Antibody side chains at the surface of an EVE domain

A surface that mixes small hydrophobic side chains, exposed backbone and scattered charges poses a chemical problem: a binder must cover the nonpolar parts without stranding polar groups away from water. Here that surface belonged to an EVE domain-containing protein from Actinomycetes, and the binder was an antibody Fv. All structures and binding effects were computed rather than measured, and could be mistaken.

Target sequence: MSSPRTVAVEDLGAWLLKGNADHVDLRGRFSVEPHVERWCVQPSYRLGLMRAGQPVLFWGSGSRRRDIAYGIWGAGRLTGPARRDGDGWEVPLDLTIAPPDAWIPRSVIRSHGVLADLEVLRQPQGSNPSFVTAREYAVITSLLA

Starting Fv: VH: QVQLQESGPGLVKPSETLSLTCTVSGFSVSDFAWHWVRQAPGKGLEWLGVIMGDGLTRYNTPFTSRLTISVDTSKNQFSLKLSSVTAADTAVYYCARIVMMYFDHWGQGTLVTVSS VL: EIVLTQSPDFQSVTPKEKVTITCRASQSVMFNLHWYQQKPDQSPKLLIKHASTLASGIPSRFSGSGSGTDFTLTINSLEAEDAATYYCQQFNFNSITFGQGTKLEIK

Predicted starting complex, target first:
């Protein structure tokens, strides 16, 4: 896998937070409570760049069953900087998970002229947070309509 | 820069089909989703529906039986057809784009009058 | 469907006054509430995005506040050119709705 890209704040569209449905029952969780107020991140230089008000996207992945679509499942914003949570790190957010029929599937993203180079596609096993550029974010948020 | 321009007949007879086209410049129509919004005289704004560049659509519930939105990537245009119109469909029709959850570009709007 | 209810429907205002317009959502929209100004025979113009962020080119006398279900647009020192109709708009992935509008006129 290629190295993760360096975030240039001037071209940051949104942070992208990943969740793996094989490790946690994300469908069950989100069918009951689609609002997400916190999410785990891994320490890196990126945590120092995270600020309240910055856009956030949610990327769902992982499935032992073919009925879970990889892709972008929701959007929101950060409500504060990254913070310690016991032995790990988390970010506070206002994030909404959309109904499944409004998700943007990975197959659509892979075939899209602007979105085909997303970091999350090039680095599927990368740690949180990933990111999208300003141009990528504008396209993504248009498609979530 | 980026511009949206509505075109089509300004007068439509009751029971006929209202047909409008939006010409997009500055962006490829296939890269974004595109919206139609209308406004009856003296009334508020009403969202009609959206089309993705790949042709997928979503319509506001009251219009699902009468509304068709289509895209022509070769002309960089998207279009609206509203069938079985009545006087209640008289409005200014806008084409528009959403990014970041808000409408960032609007056409100038075109008045369509439904009258015998 | 999320219903947005604005208050008031109409207000006659004097220049230099502070004007407050409210928008109440029937269920939470978090920060995804936006404000537009529309003058006669014109397209809507974005004023405030994401509840509180001023759009490019908009005078600083405009501000927005709120989250969840209760939102406010404020004009801190009204100018004659601010006579217009104001709309709130929300986006919830399944639908897009507008408030019914608030018309401001100059006394």
């Amino acid at each position: 896998m290629s190295s993760p890209r360096t975030v240039a704040v001037e071209d940051l569209g949104a942070w992208l937070l990943k969740g793996n449905a094989d490790h946690v029952d994300l469908r069950g969780r989100f069918s009951v409570e689609p609002h997400v107020e916190r999410w785990c991140v891994q320490p890196s230089y990126r945590l120092g760049l995270m600020r309240a008000g910055q856009p956030v996207l949610f990327w769902g992945s992982g499935s032992r069953r073919r009925d879970i679509a990889y892709g972008i499942w929701g959007a929101g914003r950060l409500t504060g900087p990254a913070r310690r949570d016991g032995d790990g790190w988390e970010v506070p957010l206002d994030l909404t998970i959309a109904p499944p029929d409004a998700w943007i599937p990975r197959s659509v993203i892979r075939s899209h002229g602007v979105l085909a180079d997303l970091e999350v596609l090039r680095q599927p096993q990368g740690s949180n947070p990933s990111f999208v550029t300003a141009r990528e974010y504008a396209v993504i948020t248009s498609l979530l309509a | 820069q980026v511009q949206l321009q509505e075109s089509g007949p300004g007068l439509v007879k009751p029971s006929e089909t209202l047909s409008l086209t939006c010409t997009v410049s500055g962006f490829s129509v296939s890269d974004f989703a595109w919206h139609w919004v209308r406004q009856a005289p003296g009334k508020g704004l009403e969202w009609l529906g959206v089309i993705m560049g790949d042709g997928l659509t979503r319509y506001n519930t009251p219009f699902t039986s009468r509304l068709t939105i289509s895209v022509d990537t070769s002309k960089n245009q998207f279009s609206l057809k509203l069938s079985s119109v009545t006087a209640a469909d008289t409005a200014v029709y806008y084409c528009a784009r959403i990014v970041m959850m808000y409408f960032d570009h609007w056409g100038q709007g075109t008045l369509v009058t439904v009258s015998s | 469907e999320i219903v947005l209810t604005q208050s008031p429907d109409f207000q006659s205002v004097t220049p230099k006054e502070k004007v407050t317009i409210t928008c109440r959502a029937s269920q939470s929209v978090m920060f995804n509430l936006h404000w537009y100004q529309q003058k006669p025979d014109q397209s809507p113009k974005l004023l405030i995005k994401h509840a509180s962020t001023l759009a490019s080119g908009i005078p600083s006398r405009f501000s927005g506040s709120g989250s969840g279900t209760d939102f406010t647009l404020t004009i801190n020192s009204l100018e004659a050119e601010d006579a217009a109709t104001y709309y709130c708009q929300q986006f919830n992935f399944n639908s897009i709705t507008f408030g019914q509008g608030t018309k401001l006129e100059i006394k």

Numbering runs sequentially along each chain, without an antibody scheme. Initially, the heavy-chain loops gathered around the target helix bearing Ala138, Thr141, Ser142 and Leu143, while the light-chain loops reached target strand residues Arg77, Asp94 and Thr96 and the terminal Leu144 and Ala145.

1. Heavy-chain M52R, placed in the starting sequence, seemed favorable to predicted binding. In CDR-H2, methionine had rested against target Leu143. Arginine kept that contact and added a hydrogen bond to the backbone of target Trp103, although contacts elsewhere with target Ala138 and Leu144 were lost. Its long aliphatic stem and polar tip probably suited a leucine lying beside exposed backbone. This mutant became the parent sequence.

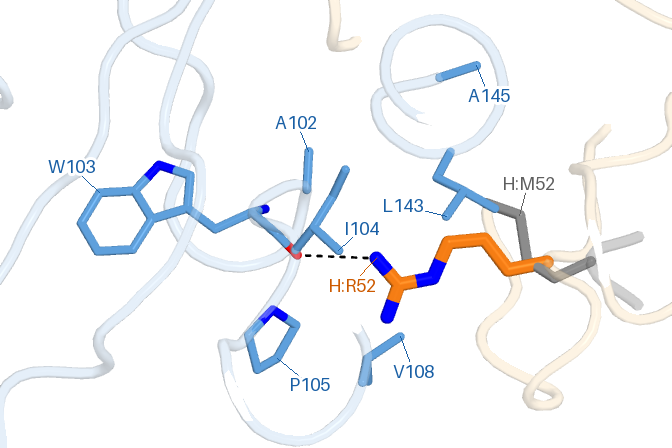
Heavy-chain M52R near target Trp103 and Leu143, with the old side chain gray, the new one orange and target residues blue. Throughout, dashed lines are the polar contacts of just the one model drawn; a bond that most other predictions lack is treated as absent in the text.

2. Our model suggested that heavy-chain R52Y and L56W together severely hindered recognition of the target. Arg52 had engaged target Trp103 and Leu143, while Leu56 only grazed target Asp101. The mutant could not be placed reliably, so its contacts were unknown. Two bulky rings may have crowded CDR-H2, but neither change could be blamed alone.

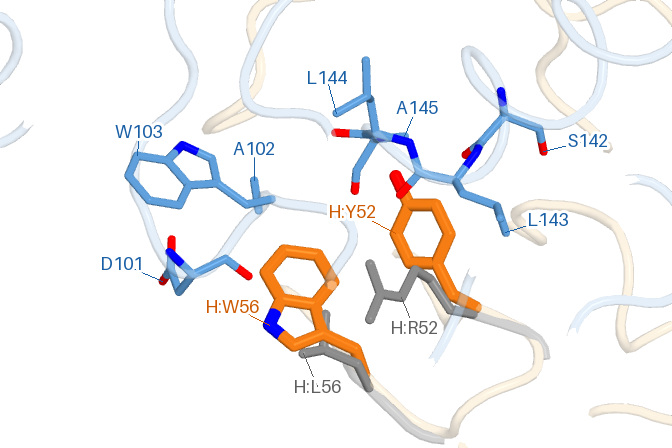
Heavy-chain R52Y and L56W, laid onto the parent pose near target Asp101, Trp103 and Leu143.

3. Predicted engagement of the target by the heavy-chain V50L mutant persisted essentially unchanged. Valine and leucine alike only brushed target Ala145, so the extra carbon in CDR-H2 apparently found little to cover. The light chain gained a contact with target Gly76 and lost one with target Pro99. Valine was retained.

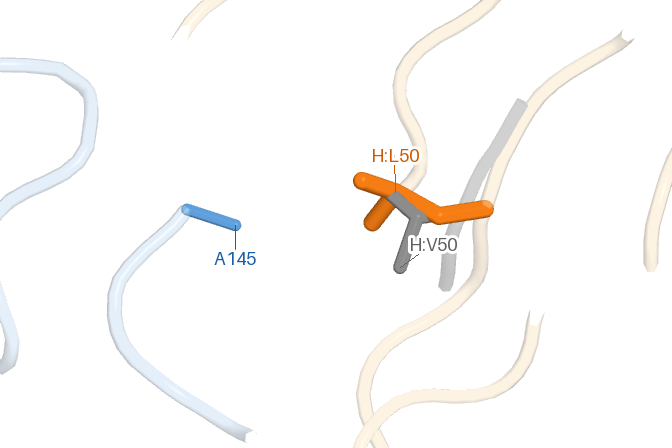
Heavy-chain V50L beside target Ala145.

4. Heavy-chain H35F with light-chain F93N shifted computed binding very unfavorably. Heavy-chain His35 had scarcely reached target Ala145, whereas light-chain Phe93, in CDR-L3, had lain across target Thr96, Ala98 and Leu144. No dependable pose emerged. Trading that broad ring for a small amide was the likelier cause, though this pair could not establish it.

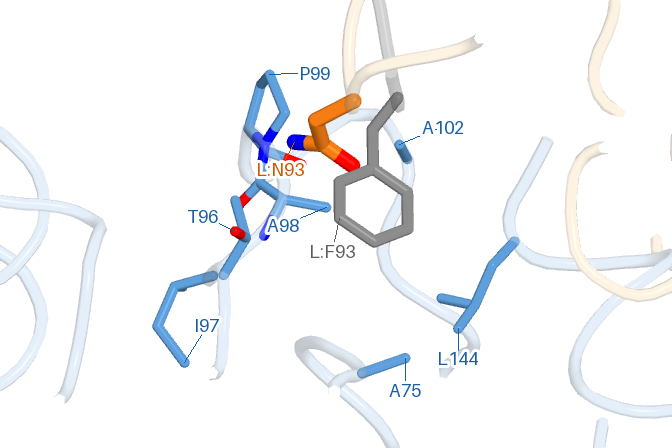
Light-chain F93N, laid onto the parent pose near target Thr96, Ala98 and Leu144.

5. With heavy-chain M101F in place, predicted binding was stronger than for the parent sequence. This CDR-H3 methionine had only skimmed target Ala75. Phenylalanine packed against both Ala75 and Thr141 of the target, and heavy-chain Ile98 gained contact with target Ala145. The rigid ring probably filled the space between strand and helix better than a flexible chain. The change was carried forward.

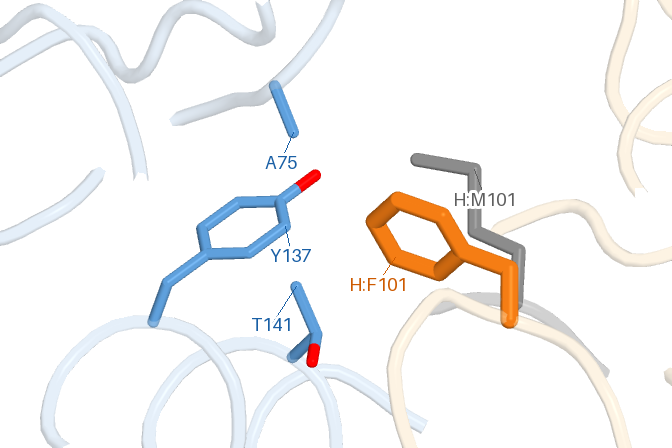
Heavy-chain M101F among target Ala75, Tyr137 and Thr141.

6. Heavy-chain S30N appeared inconsequential for predicted binding. Both side chains sat in CDR-H1 at the fringe of target His112, and exchanging one small polar group for another created no new interaction. Serine stayed.

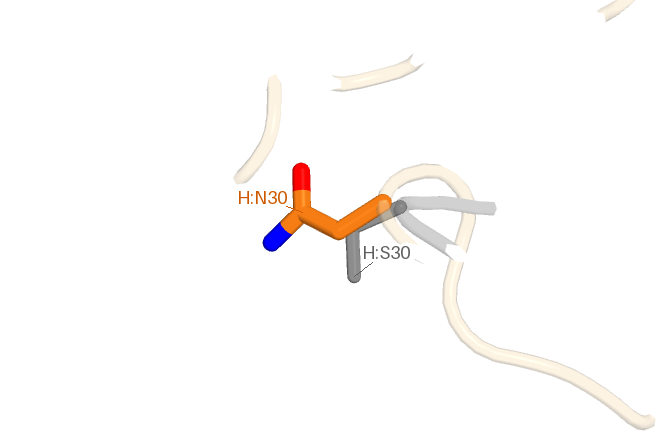
Heavy-chain S30N, with no target residue near enough to draw.

7. The model suggested that heavy-chain V99D greatly hindered recognition. Valine in CDR-H3 had packed against target Ala138, whereas aspartate made only glancing contact with that residue and target Thr141. A carboxylate beside a methyl group presumably gave up some hydration without gaining a charged partner.

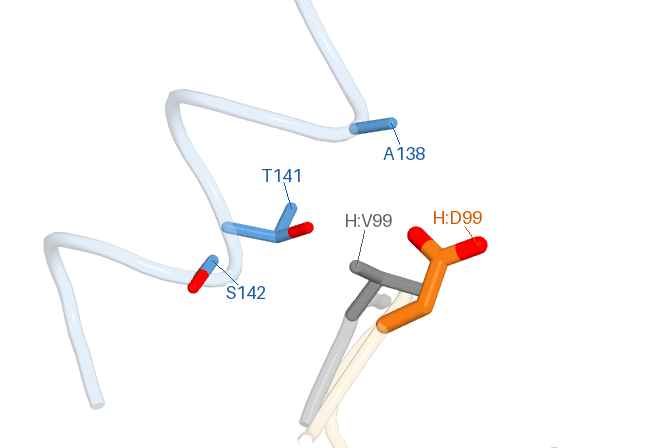
Heavy-chain V99D facing target Ala138, Thr141 and Ser142.

8. Modelled engagement by the mutant carrying heavy-chain R52N and V99L waned sharply. Leucine preserved valine's contact with target Ala138, but the shorter asparagine hardly reached target Leu143, which arginine had covered. New packing by heavy-chain Ala33 and Met100 did not compensate. The contacts pointed toward the loss of arginine, although a cost from leucine could not be excluded.

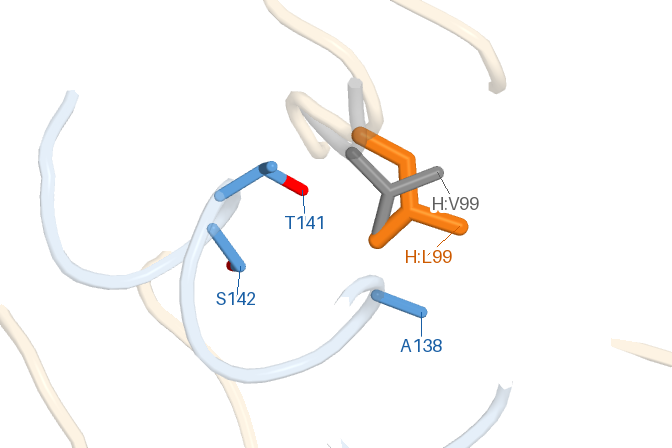
Heavy-chain V99L facing target Ala138, Thr141 and Ser142.

9. Heavy-chain D31E and R52S together moved predicted binding far below that of the parent sequence. Asp31, in CDR-H1, had packed against target His112 and formed a backbone hydrogen bond with it; glutamate merely brushed target Arg135. Ser52 held no stable contact, and the antibody shifted on the target. Every mutant that replaced Arg52 had fared badly, but always alongside a second change.

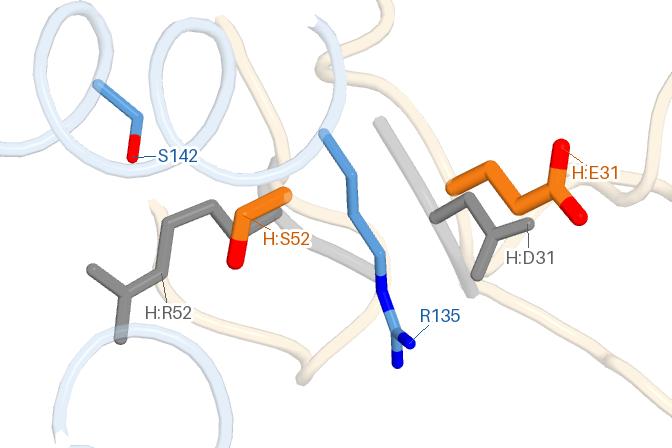
Heavy-chain D31E and R52S near target Arg135 and Ser142, with the parent binder laid onto the new pose.

10. With heavy-chain H35F alone, expected binding was about the same as for the parent sequence. The ring packed against target Ala145, which histidine had only grazed, and heavy-chain Phe32 regained target Ala138, without evident benefit. This tolerance implicated light-chain F93N in mutant 4, although the parent had since acquired heavy-chain M101F. Histidine was kept.

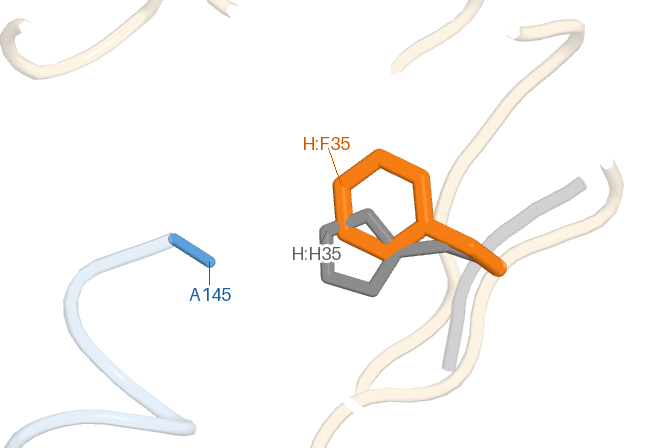
Heavy-chain H35F beside target Ala145.

11. Heavy-chain M100D combined with light-chain M30R seemed favorable to predicted binding. Heavy-chain Asp100 kept methionine's packing against target Tyr137 and its backbone hydrogen bond to target Thr141, adding a hydrogen bond to that tyrosine and a salt bridge with target Arg77. In CDR-L1, Arg30 retained contact with target Asp94, formed a salt bridge with it and reached target His35. Light-chain His50 also settled against target Arg77. Matching charges plausibly helped, but the two contributions were not separated. Both changes entered the parent sequence.

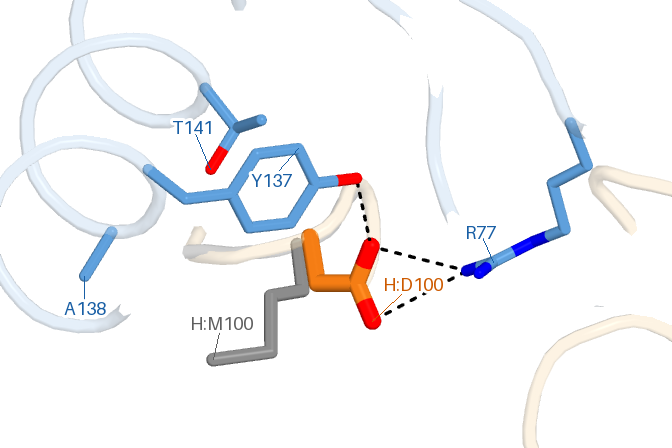
Heavy-chain M100D near target Arg77, Tyr137 and Thr141.

12. Our model suggested that heavy-chain V99D with light-chain F91W hindered recognition. Aspartate this time maintained packing against target Ala138, and the CDR-L3 tryptophan covered target Leu144 as well as Ala145, while heavy-chain His35 lost its contact with that terminal alanine. As in mutant 7, a charge against a nonpolar spot was the probable liability: touching a residue need not mean complementing it.

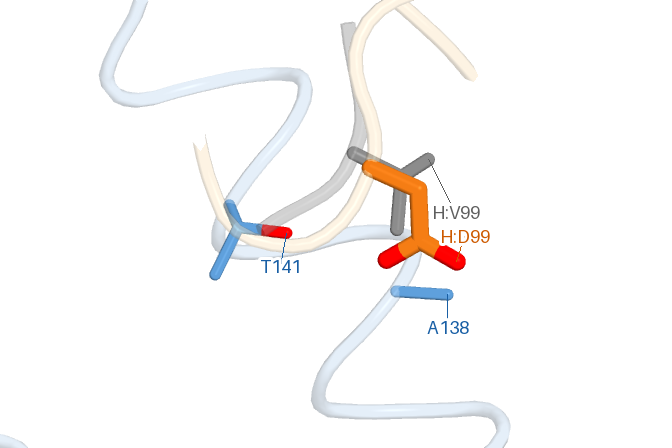
Heavy-chain V99D beside target Ala138 and Thr141.

13. Computed engagement by the light-chain F31V and F91M mutant held roughly steady. Valine largely withdrew from target Asp94, while methionine took over the packing against target Ala145. Heavy-chain His35 and Ile98 lost that alanine, but contacts appeared elsewhere with target Val114 and Asp101. Neither ring looked essential, though gains may have offset losses. The parent sequence was retained.

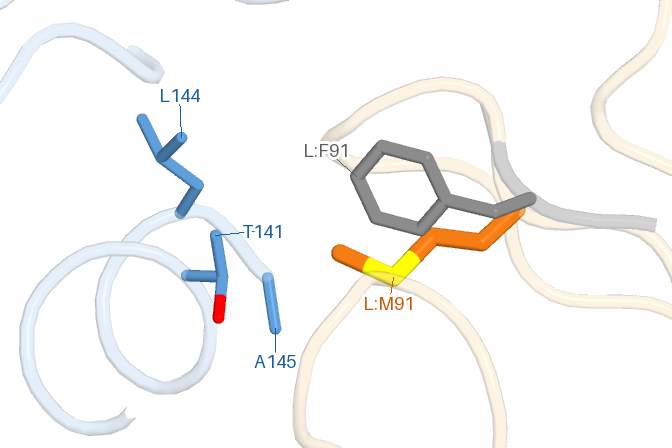
Light-chain F91M near target Thr141, Leu144 and Ala145.

14. Light-chain N94R left predicted binding about where it was. Asparagine in CDR-L3 had lightly touched target Pro99; arginine packed against it and formed a salt bridge with target Asp101. These additions did not explain the flat result, although an exposed ion pair often barely repays its cost in hydration and flexibility. The change was not kept.

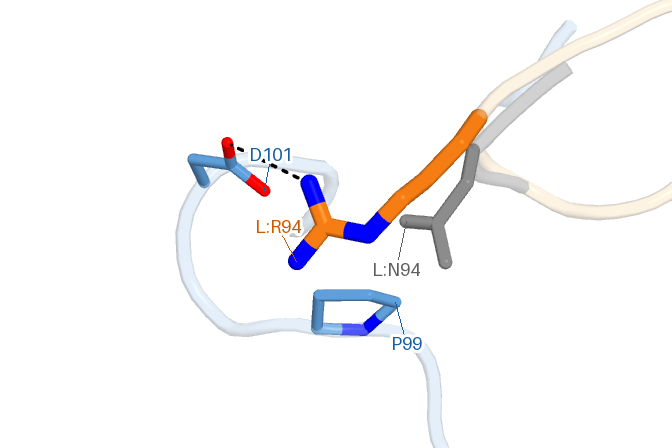
Light-chain N94R near target Pro99 and Asp101.

15. With light-chain N94I in place, modelled binding was similar to that of the parent sequence. Isoleucine sat more closely against target Pro99 than asparagine had, and light-chain Phe93 reached target Ala75. Meanwhile, target Arg77 lost its salt bridge with heavy-chain Asp100 and its contacts with light-chain His50. These effects may have cancelled, or each may have been small. Asparagine remained.

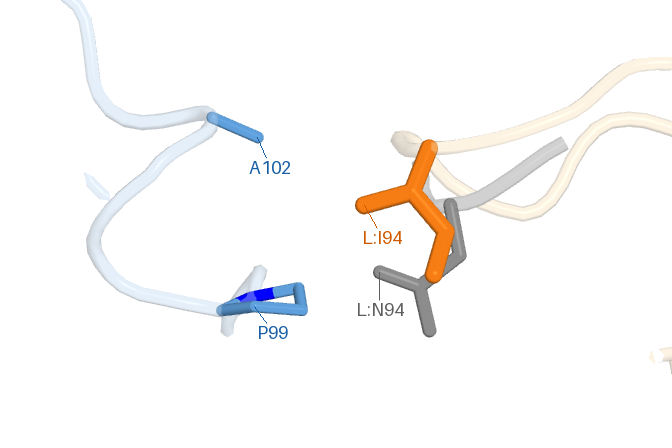
Light-chain N94I near target Pro99 and Ala102.

The best design overall was mutant 11, carrying heavy-chain M52R, M100D and M101F with light-chain M30R. Its predicted binding was far better than that of the starting Fv, and its interface was modelled with confidence.

Final Fv: VH: QVQLQESGPGLVKPSETLSLTCTVSGFSVSDFAWHWVRQAPGKGLEWLGVIRGDGLTRYNTPFTSRLTISVDTSKNQFSLKLSSVTAADTAVYYCARIVDFYFDHWGQGTLVTVSS VL: EIVLTQSPDFQSVTPKEKVTITCRASQSVRFNLHWYQQKPDQSPKLLIKHASTLASGIPSRFSGSGSGTDFTLTINSLEAEDAATYYCQQFNFNSITFGQGTKLEIK

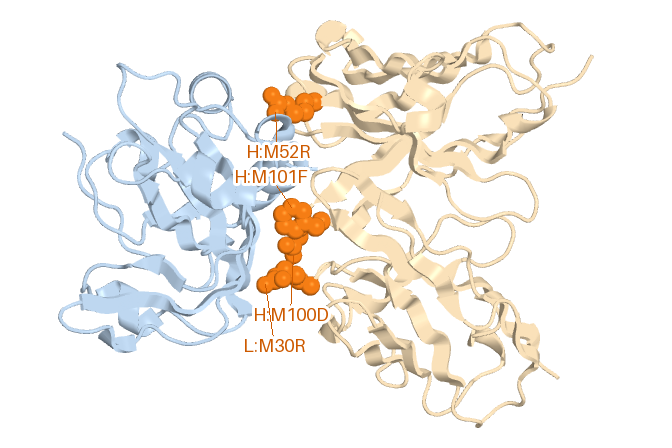
The whole final complex, with the target pale blue, the binder pale orange and side chains that differ from the start as orange spheres.

The predictions favored a close grip on the target's terminal helix: nonpolar heavy-chain Val99 against target Ala138, aromatic heavy-chain Phe101 against target Ala75, Thr141 and Leu144, and long heavy-chain Arg52 over target Leu143. That arginine's packing persisted, whereas its hydrogen bond to target Trp103 did not. Backbone hydrogen bonds from heavy-chain Ala33 and Ile98 held target Ser142. Around this core, the favored design kept heavy-chain Asp31 at target His112 and the light-chain Phe93 ring across target Thr96, Ala98, Pro99 and Leu144. Complementary charges were favored as a pair, with heavy-chain Asp100 facing target Arg77 and light-chain Arg30 facing target Asp94.

The predictions argued most directly against aspartate at heavy-chain position 99 and, through paired changes, against shortening heavy-chain Arg52, loading CDR-H2 with rings or making light-chain position 93 small and polar. Extra contacts at heavy-chain position 35 or light-chain position 94 brought no predicted advantage.